The target is a bacterial DNA-binding transcriptional regulator of the MarR family.

Target sequence: MDHIDQILAQWQRERPELDAWPMAPIGRMYRLFNYLAGDIEAVHKQGGLTTGEFDVLATLRRSGAPFRLTPTLLFQTAMLSSGAMTNRLNQLEKRGLITRLPAEDDRRSLLVQLTDTGQELIDNMVEVHLEKERELLSALSTEEQETLNHLLKKWLRSFE

Starting minibinder sequence: SVTAKEKREASVIAELVAIAEYEINFFIEYYKERIAKGEDVEKSAAELAYFEEKKEALKEIVERLLDEDAELFADNEERLKETLEKLN

This is the structural model for those sequences.
């Protein structure tokens, strides 16, 4: 019996007419997110980045050489749809990890590109990041991880 | 009476407005620098005028979001004001 089971038992005693079962998966998702986010943020901090800044560098890196995107496309293809994209870009440029330039074929289009320093940083950090993620998933078997991912994909589709 | 869906859409709009400001201000400085260096001066001046016009148009849009749509954008008020400040 875990903490969420105890909460549901309390509601069953206090308001037995309520079907409180939906709190079980949703409550566990909230608790799980807090643990995962904390550990992942710690990994990004070891590289001197916020999670949002890591996401920007990773997005540029996986877009393929020469690792450049418009800010709009960067916003659209980032893993997390969060506000503050331009603040992240400003901080990353200040550190020399990205640069801005006009597109060669359209000088009204702005490109954001990884610098050599930025590419080296993200290539190293993505390995550490993935190792942490494998560790965080290790309580589940491979089959359980695949089932979980399938269910999360189905659930997320209802919002996106 | 603002729905959760409307709040999410307002947040996306606020982000896109911030991105537009970021791009516009980059090009204003870029073409000012080219003019100062004597690089493609006639074309650079035309491009500068284009982006300065877009800057004023975006400023008017942000002002309307903060005034006429204040309830819809309530969760984004500080962010929109920061964007507006950068458009001055």
């Amino acid at each position: 019996m875990d903490h969420i089971d105890q909460i549901l038992a309390q509601w069953q005693r206090e308001r037995p007419e309520l079907d409180a079962w939906p709190m079980a998966p949703i409550g566990r998702m909230y608790r799980l997110f807090n643990y995962l986010a904390g550990d992942i943020e710690a990994v990004h901090k070891q590289g001197g980045l916020t999670t949002g800044e890591f996401d920007v560098l990773a997005t540029l890196r996986r877009s393929g050489a020469p690792f450049r995107l418009t800010p709009t496309l960067l916003f659209q293809t980032a893993m997390l749809s969060s506000g503050a994209m331009t603040n992240r870009l400003n901080q990353l440029e200040k550190r020399g990890l990205i640069t801005r330039l006009p597109a060669e074929d359209d000088r009204r289009s702005l490109l954001v590109q990884l610098t050599d320093t930025g590419q080296e940083l993200i290539d190293n950090m993505v390995e550490v990041h993935l190792e942490k993620e494998r560790e965080l998933l290790s309580a589940l078997s491979t089959e359980e991880q695949e089932t979980l991912n399938h269910l999360l994909k189905k659930w997320l589709r209802s919002f996106e | 009476s603002v729905t959760a869906k409307e709040k999410r859409e307002a947040s996306v709009i606020a982000e896109l407005v911030a991105i537009a400001e970021y791009e516009i201000n980059f090009f204003i400085e870029y073409y000012k620098e080219r003019i100062a260096k004597g690089e493609d001066v006639e074309k650079s001046a035309a491009e500068l005028a284009y982006f300065e016009e877009k800057k004023e148009a975006l400023k008017e849009i942000v002002e309307r979001l903060l005034d006429e749509d204040a309830e819809l954008f309530a969760d984004n008020e500080e962010r929109l004001k920061e964007t507006l400040e950068k458009l001055n």

All structures and outcomes described here come from computation, and none has been measured in an experiment.

## Candidate 1

With p.Glu15Arg and p.Arg34Gln, both in helix 1, the binder ranks lower than the starting design, which remains the incumbent. Binder Glu15 lies against target Phe75, Gly83 and Met85 and hydrogen-bonds to the backbone of Ala84 and Met85. Arginine loses those bonds and the Met85 packing, plausibly because it cannot accept hydrogen bonds as a carboxylate does. Binder Gln34 removes a positive charge near target Arg107, but any benefit is hidden in the combined result.

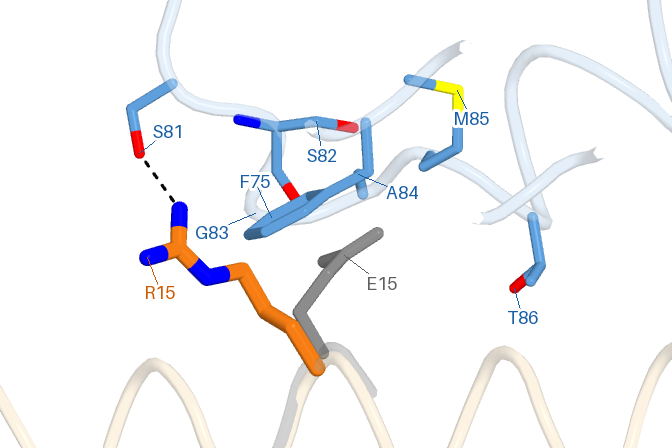
The p.Glu15Arg site, with the old side chain gray, the new one orange, and target residues including Phe75, Ala84 and Met85 blue. Here and below, any dashes link polar atoms that lie close in one sampled model; the text counts only contacts that most of the models share.

## Candidate 2

Computed binding goes down with p.Phe26Trp in helix 1. Both rings rest on target Arg100, Leu101, Pro102 and Leu110, so the larger indole finds no new partner. Binder Tyr22 gains a hydrogen bond to target Arg100, while binder Glu15 loses its packing with target Met85 and binder Tyr30 its bond to target Arg107. The extra bulk may shift how the helix sits.

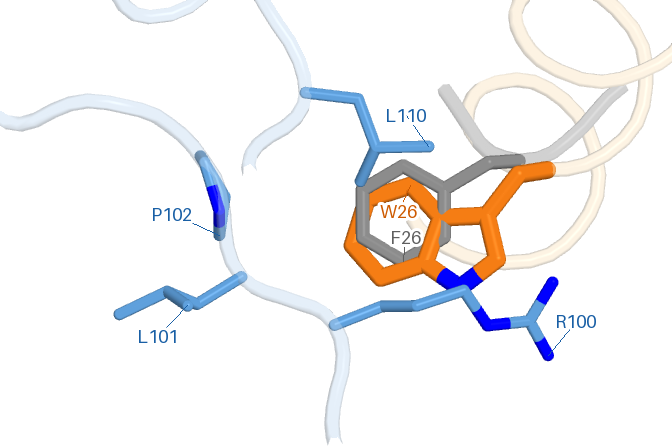
Binder p.Phe26Trp beside target Arg100, Leu101, Pro102 and Leu110.

## Candidate 3

Combining p.Glu15Phe and p.Tyr22Gly makes predicted binding far weaker. The complex cannot be modelled reliably, so only the old contacts offer guidance. Binder Tyr22 spans target Pro71, Thr86, Leu89, Arg100 and Leu110; glycine has no side chain to cover them and tends to destabilize helices. Phenylalanine, meanwhile, cannot reproduce the side-chain hydrogen bonds of binder Glu15. Either mutation could be costly.

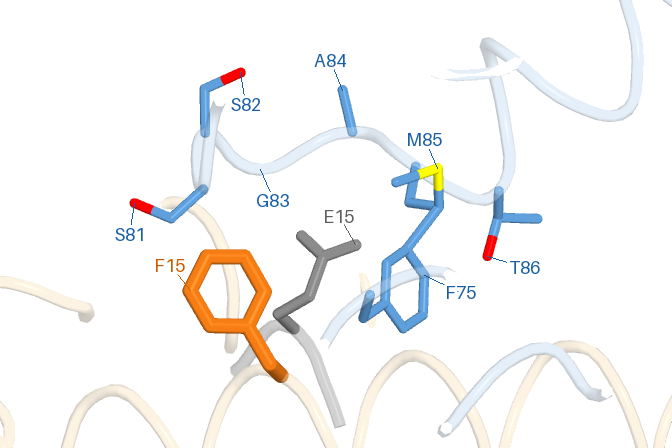
The p.Glu15Phe site with target Phe75 and the stretch from Ser81 to Thr86.

## Candidate 4

The candidate carrying p.Asn25Gln and p.Glu47Asp ranks higher and becomes the incumbent, with both mutations carried forward. Binder position 25, in helix 1, has no lasting target contact in either form. In helix 2, binder Glu47 forms a salt bridge with target Arg108, whereas the shorter Asp47 pairs with both Arg107 and Arg108.

Target Arg107 also gains a salt bridge from binder Asp40 and packing from binder Tyr31, while losing its hydrogen bond to binder Tyr30. Packing against target Met85 passes from binder Glu15 to Ile19. Better charge pairing around the arginines is a likely explanation, although this comparison cannot separate the two mutations.

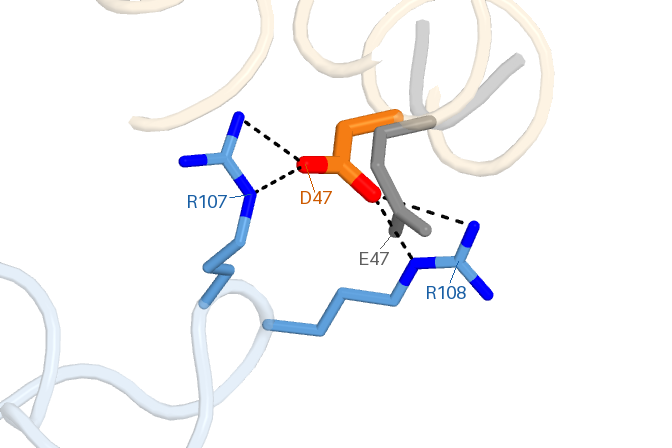
Binder p.Glu47Asp with target Arg107 and Arg108.

## Candidate 5

Together, p.Phe27Leu and p.Phe51Tyr send computed binding sharply down. Binder Phe27, in helix 1, contacts target Pro102 and the whole stretch from Arg107 to Leu110, but leucine reaches only Ser109. In helix 2, binder Tyr51 keeps the packing against target Arg108 and adds a hydrogen bond to its backbone. Binder Asp47 loses its bridge to target Arg107. Removing the broad ring at position 27 looks the likelier cause, though it is not tested alone.

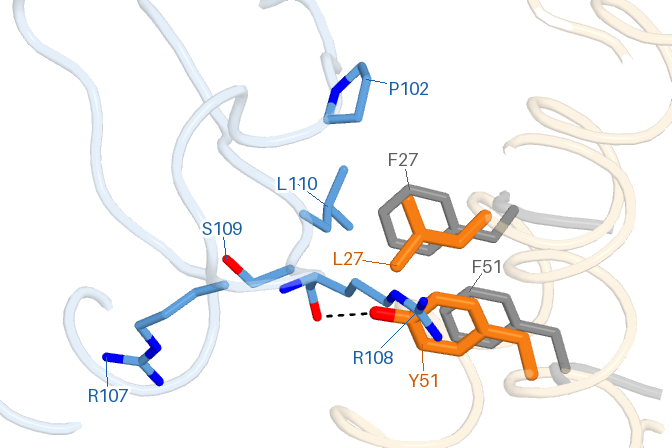
Binder p.Phe27Leu and p.Phe51Tyr with target Pro102 and Arg107 through Leu110.

## Candidate 6

Predicted binding is much weaker with p.Glu15Phe and p.Ile19Asp. Binder Phe15 touches target Phe75 and Met85 but lacks glutamate's backbone bonds. One helical turn along, binder Ile19 occupies a nonpolar patch of target Pro71, Phe75 and Met85, of which aspartate keeps only Pro71. Binder Tyr22 and Glu23 also lose packing. A charge is costly to shield from water, which probably compounds the loss of the hydrogen bonds.

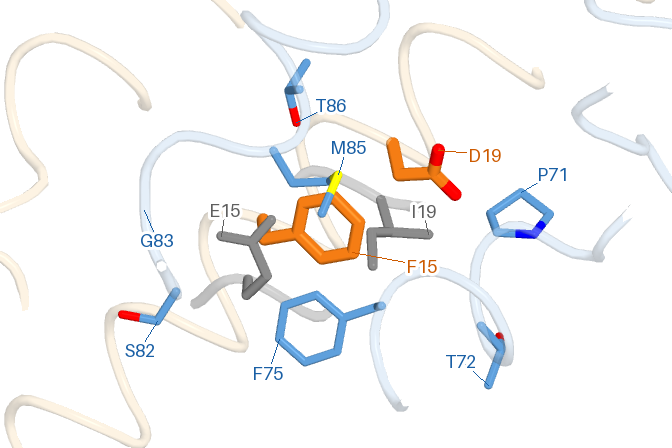
Binder p.Glu15Phe and p.Ile19Asp near target Pro71, Phe75 and Met85.

## Candidate 7

Introducing p.Ile19Phe and p.Asp40Ser gives a design that ranks lower. Binder Phe19 adds target Thr72 and Thr86 to isoleucine's partners, and binder Tyr22 gains a backbone hydrogen bond with target Arg100. However, binder Glu15 and Glu23 slip off target Gly83 and Pro71, respectively, and Ser40 in the binder's loop gives up the salt bridge to target Arg107. Crowding by the ring, the missing charge, or both may outweigh the gains.

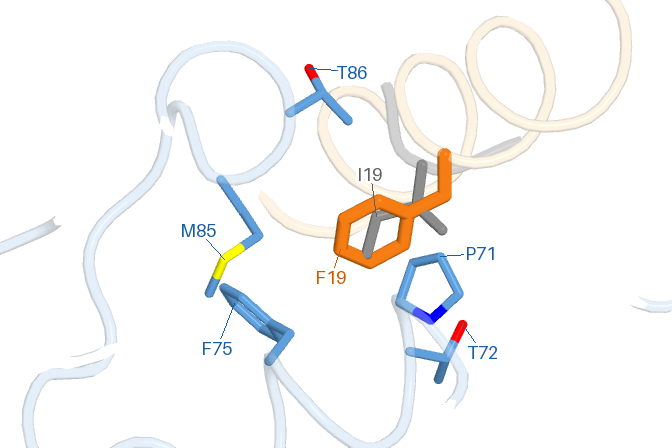
Binder p.Ile19Phe among target Pro71, Thr72, Phe75, Met85 and Thr86.

## Candidate 8

On its own, the reversion p.Asp47Glu weakens predicted binding. Binder Glu47 again bridges only target Arg108. Target Arg107 also loses binder Tyr31 and Asp40, and target Met85 loses binder Ile19. Because binder Gln25 stays in place, this comparison isolates a benefit of aspartate at position 47. The two acids carry the same charge, so the difference presumably lies in where the shorter chain holds it.

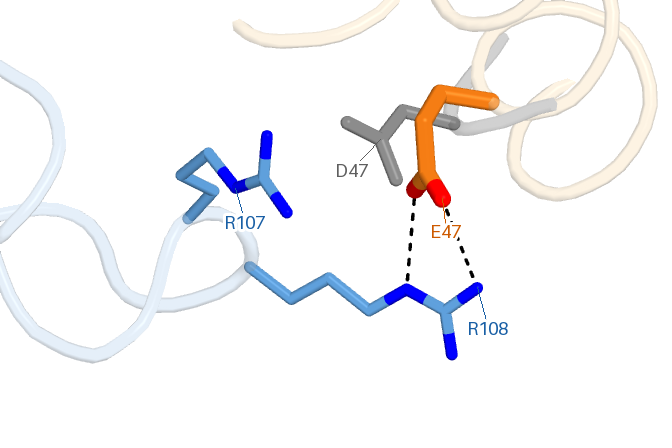
The p.Asp47Glu site beside target Arg107 and Arg108.

## Candidate 9

With p.Glu15Gln and p.Asp40Tyr, computed binding goes down. Although close to glutamate in size, binder Gln15 retains only target Phe75 and loses the backbone bonds. Binder Tyr40 has no stable partner in place of the bridge to target Arg107, and binder Ile19 and Phe26 shed some packing. Arginine, phenylalanine and glutamine all fail to reproduce the bonds of Glu15, suggesting that the site suits a carboxylate, though each comes with a second mutation.

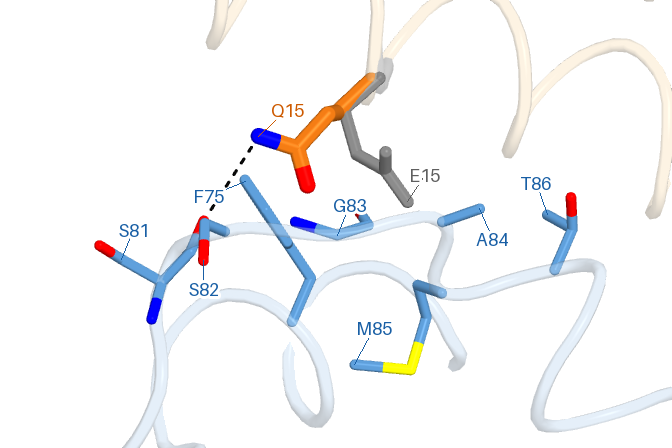
Binder p.Glu15Gln near target Phe75, Gly83, Ala84 and Met85.

## Candidate 10

The pair p.Ile19Tyr and p.Tyr50Glu ranks far lower. Binder Tyr19 leaves target Met85 and extends to Leu89, Arg100, Leu110 and Val112, hydrogen-bonding to the Leu110 backbone. Binder Glu15 gains contacts too, but binder Tyr22 loses target Pro71, Thr86 and Leu89, as though displaced by the new ring. In helix 2, binder Glu50 trades aromatic packing against target Arg108 for a salt bridge. The new interactions apparently do not make up for those they replace.

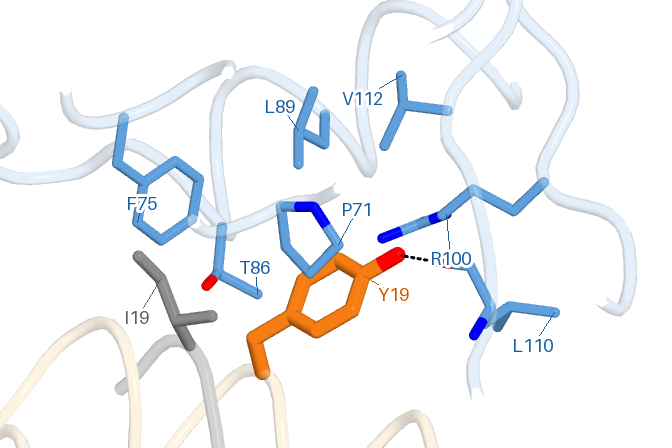
Binder p.Ile19Tyr with target Pro71, Phe75, Leu89, Arg100, Leu110 and Val112.

## Candidate 11

Predicted binding is about the same after p.Glu39Ile and p.Lys43Glu, and neither is kept. Binder loop position 39 has no persistent target contact, and position 43 in helix 2 only grazes target Arg107 with either charge. Binder Asp40 loses its salt bridge, and binder Ile19 and Phe26 lose some packing. The contacts do not explain why these losses carry no net cost.

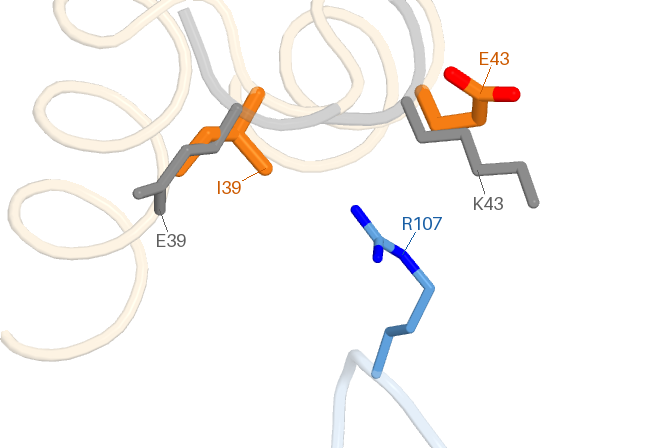
Binder p.Lys43Glu and p.Glu39Ile with target Arg107.

## Candidate 12

Computed binding goes up with p.Ala46Glu, making this the new incumbent. Both side chains, in helix 2, merely brush target Arg108, and the only other change is that packing against target Met85 returns from binder Ile19 to Glu15. Direct contacts therefore offer little explanation. Longer-range attraction between the added acid and the target's arginines is one possibility.

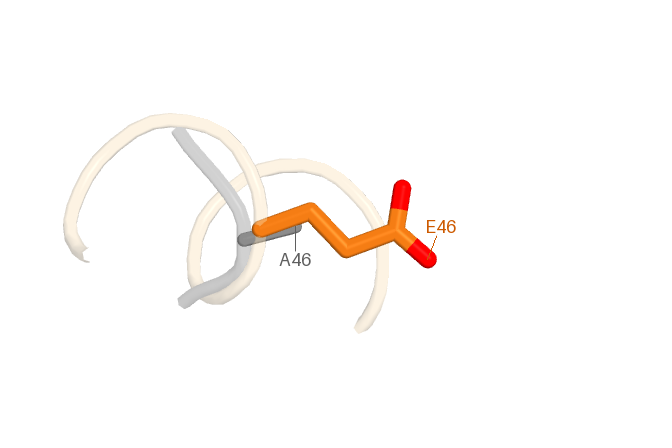
The p.Ala46Glu site, with no target residue near enough to draw.

## Candidate 13

After p.Asp40Arg and p.Glu46Phe, predicted binding is far weaker. Binder Arg40 replaces a salt bridge to target Arg107 with a nearby positive charge, and binder Tyr31 loses its packing on that arginine. Binder Phe46 stays at the fringe of target Arg108, now without a negative charge. Both mutations make the binder more positive opposite a positive loop, so electrostatics is the probable cause.

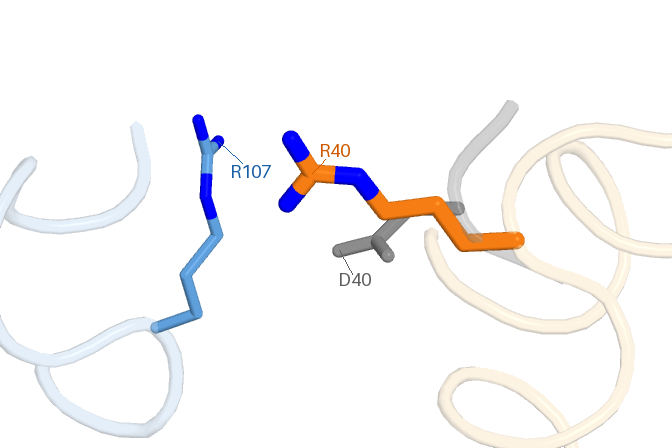
Binder p.Asp40Arg beside target Arg107.

## Candidate 14

A binder with p.Ala18Leu and p.Phe51Met ranks lower. Position 18 in helix 1 scarcely reaches target Thr86 with either residue. Binder Met51 still lies against target Arg108, but lacks the flat aromatic face that often suits arginine. Binder Leu16 and Tyr31 lose their packing on target Phe75 and Arg107, respectively. With losses at both ends of the interface, either mutation may contribute.

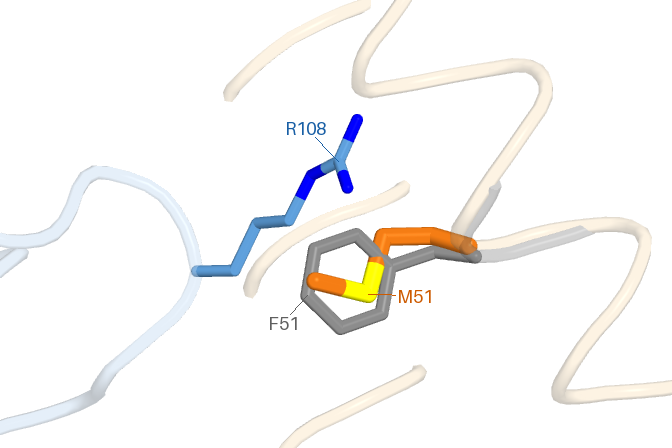
Binder p.Phe51Met next to target Arg108.

## Candidate 15

The mutation p.Arg79Gln leaves computed binding essentially unchanged, so the incumbent stands. Binder Arg79, in helix 2, only skims target Gly83 and Ala84, and glutamine makes no lasting contact. That marginal interaction seems to contribute little.

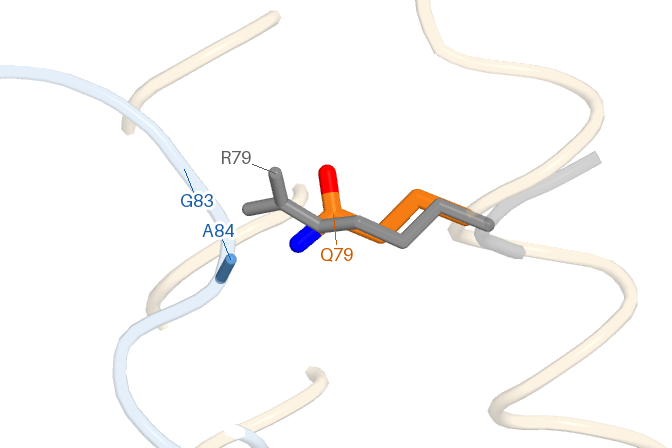
The p.Arg79Gln site with target Gly83 and Ala84.

## Candidate 16

With p.Arg64Lys, the candidate ranks about level with the incumbent and is not adopted. Neither side chain at this helix 2 position engages the target, and the positive charge is preserved, which fits the neutral result.

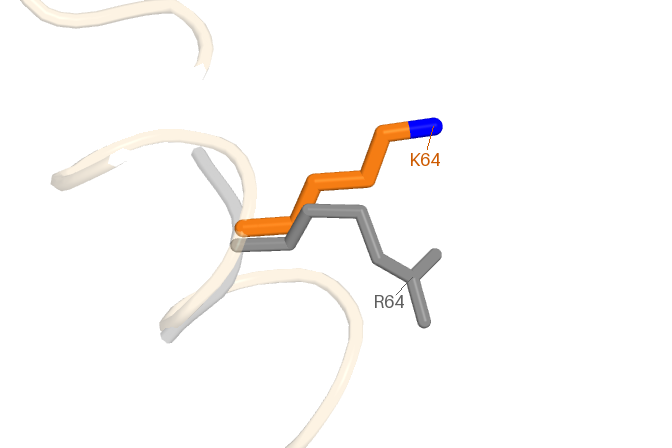
Binder p.Arg64Lys, with no target residue close enough to show.

## Candidate 17

Predicted binding is stronger with p.Ile28Glu and p.Arg79Gln, and both enter the incumbent. Binder position 28, in helix 1, has no stable target contact before or after, while binder Gln79 just grazes target Ala84. Since p.Arg79Gln alone is neutral, the gain points to Glu28, at least in this pairing. The contacts do not account for it, though a more negative binder may better complement the target's arginines.

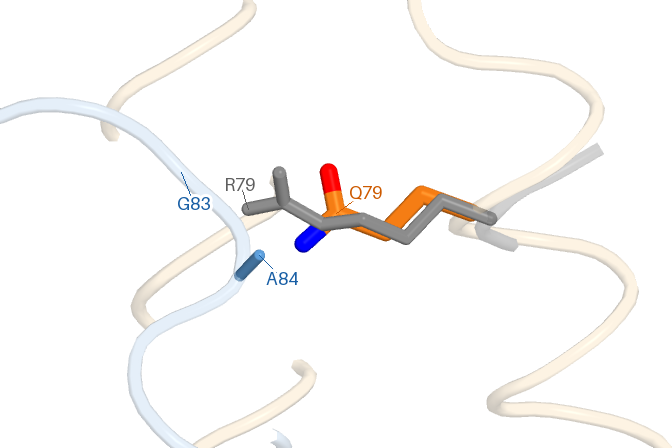
Binder p.Arg79Gln near target Gly83 and Ala84.

## The final design

Candidate 17 is the best overall and ranks far higher than the start, with a confidently predicted interface. It carries p.Asn25Gln, p.Ile28Glu, p.Ala46Glu, p.Glu47Asp and p.Arg79Gln.

Final sequence: SVTAKEKREASVIAELVAIAEYEIQFFEEYYKERIAKGEDVEKSAEDLAYFEEKKEALKEIVERLLDEDAELFADNEEQLKETLEKLN

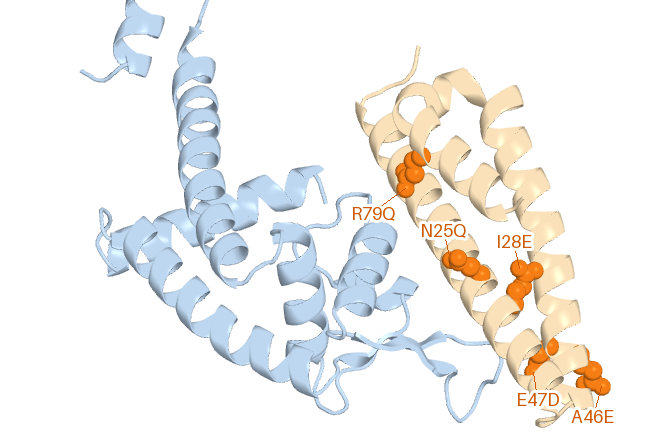
The whole final complex, with the target pale blue, the binder pale orange, and side chains that differ from the start as orange spheres.

## What this target wants

Along binder helix 1, the predictions favor glutamate at 15 to hydrogen-bond with the backbone of target Ala84 and Met85, and a medium-sized hydrophobic residue, isoleucine, at 19 against target Pro71, Phe75 and Met85. The binder's aromatic Tyr22, Phe26 and Phe27 then cover the surface around target Leu110. Much of this evidence comes from paired mutations, so individual contributions remain uncertain.

Around target Arg107 and Arg108, the predictions favor acids supported by rings: binder Asp40 and the short Asp47 form salt bridges, while binder Tyr31, Tyr50 and Phe51 supply packing. Glutamates at binder positions 46 and, apparently, 28 help without firm contacts.

The binder changes to avoid, judging by the lower-ranked candidates, are replacing Glu15, putting a charge or a large ring at 19, enlarging Phe26, lengthening Asp47, removing the rings at 22, 27, 50 or 51, and giving up the acid at 40, especially for a positive charge facing the target's arginine loop.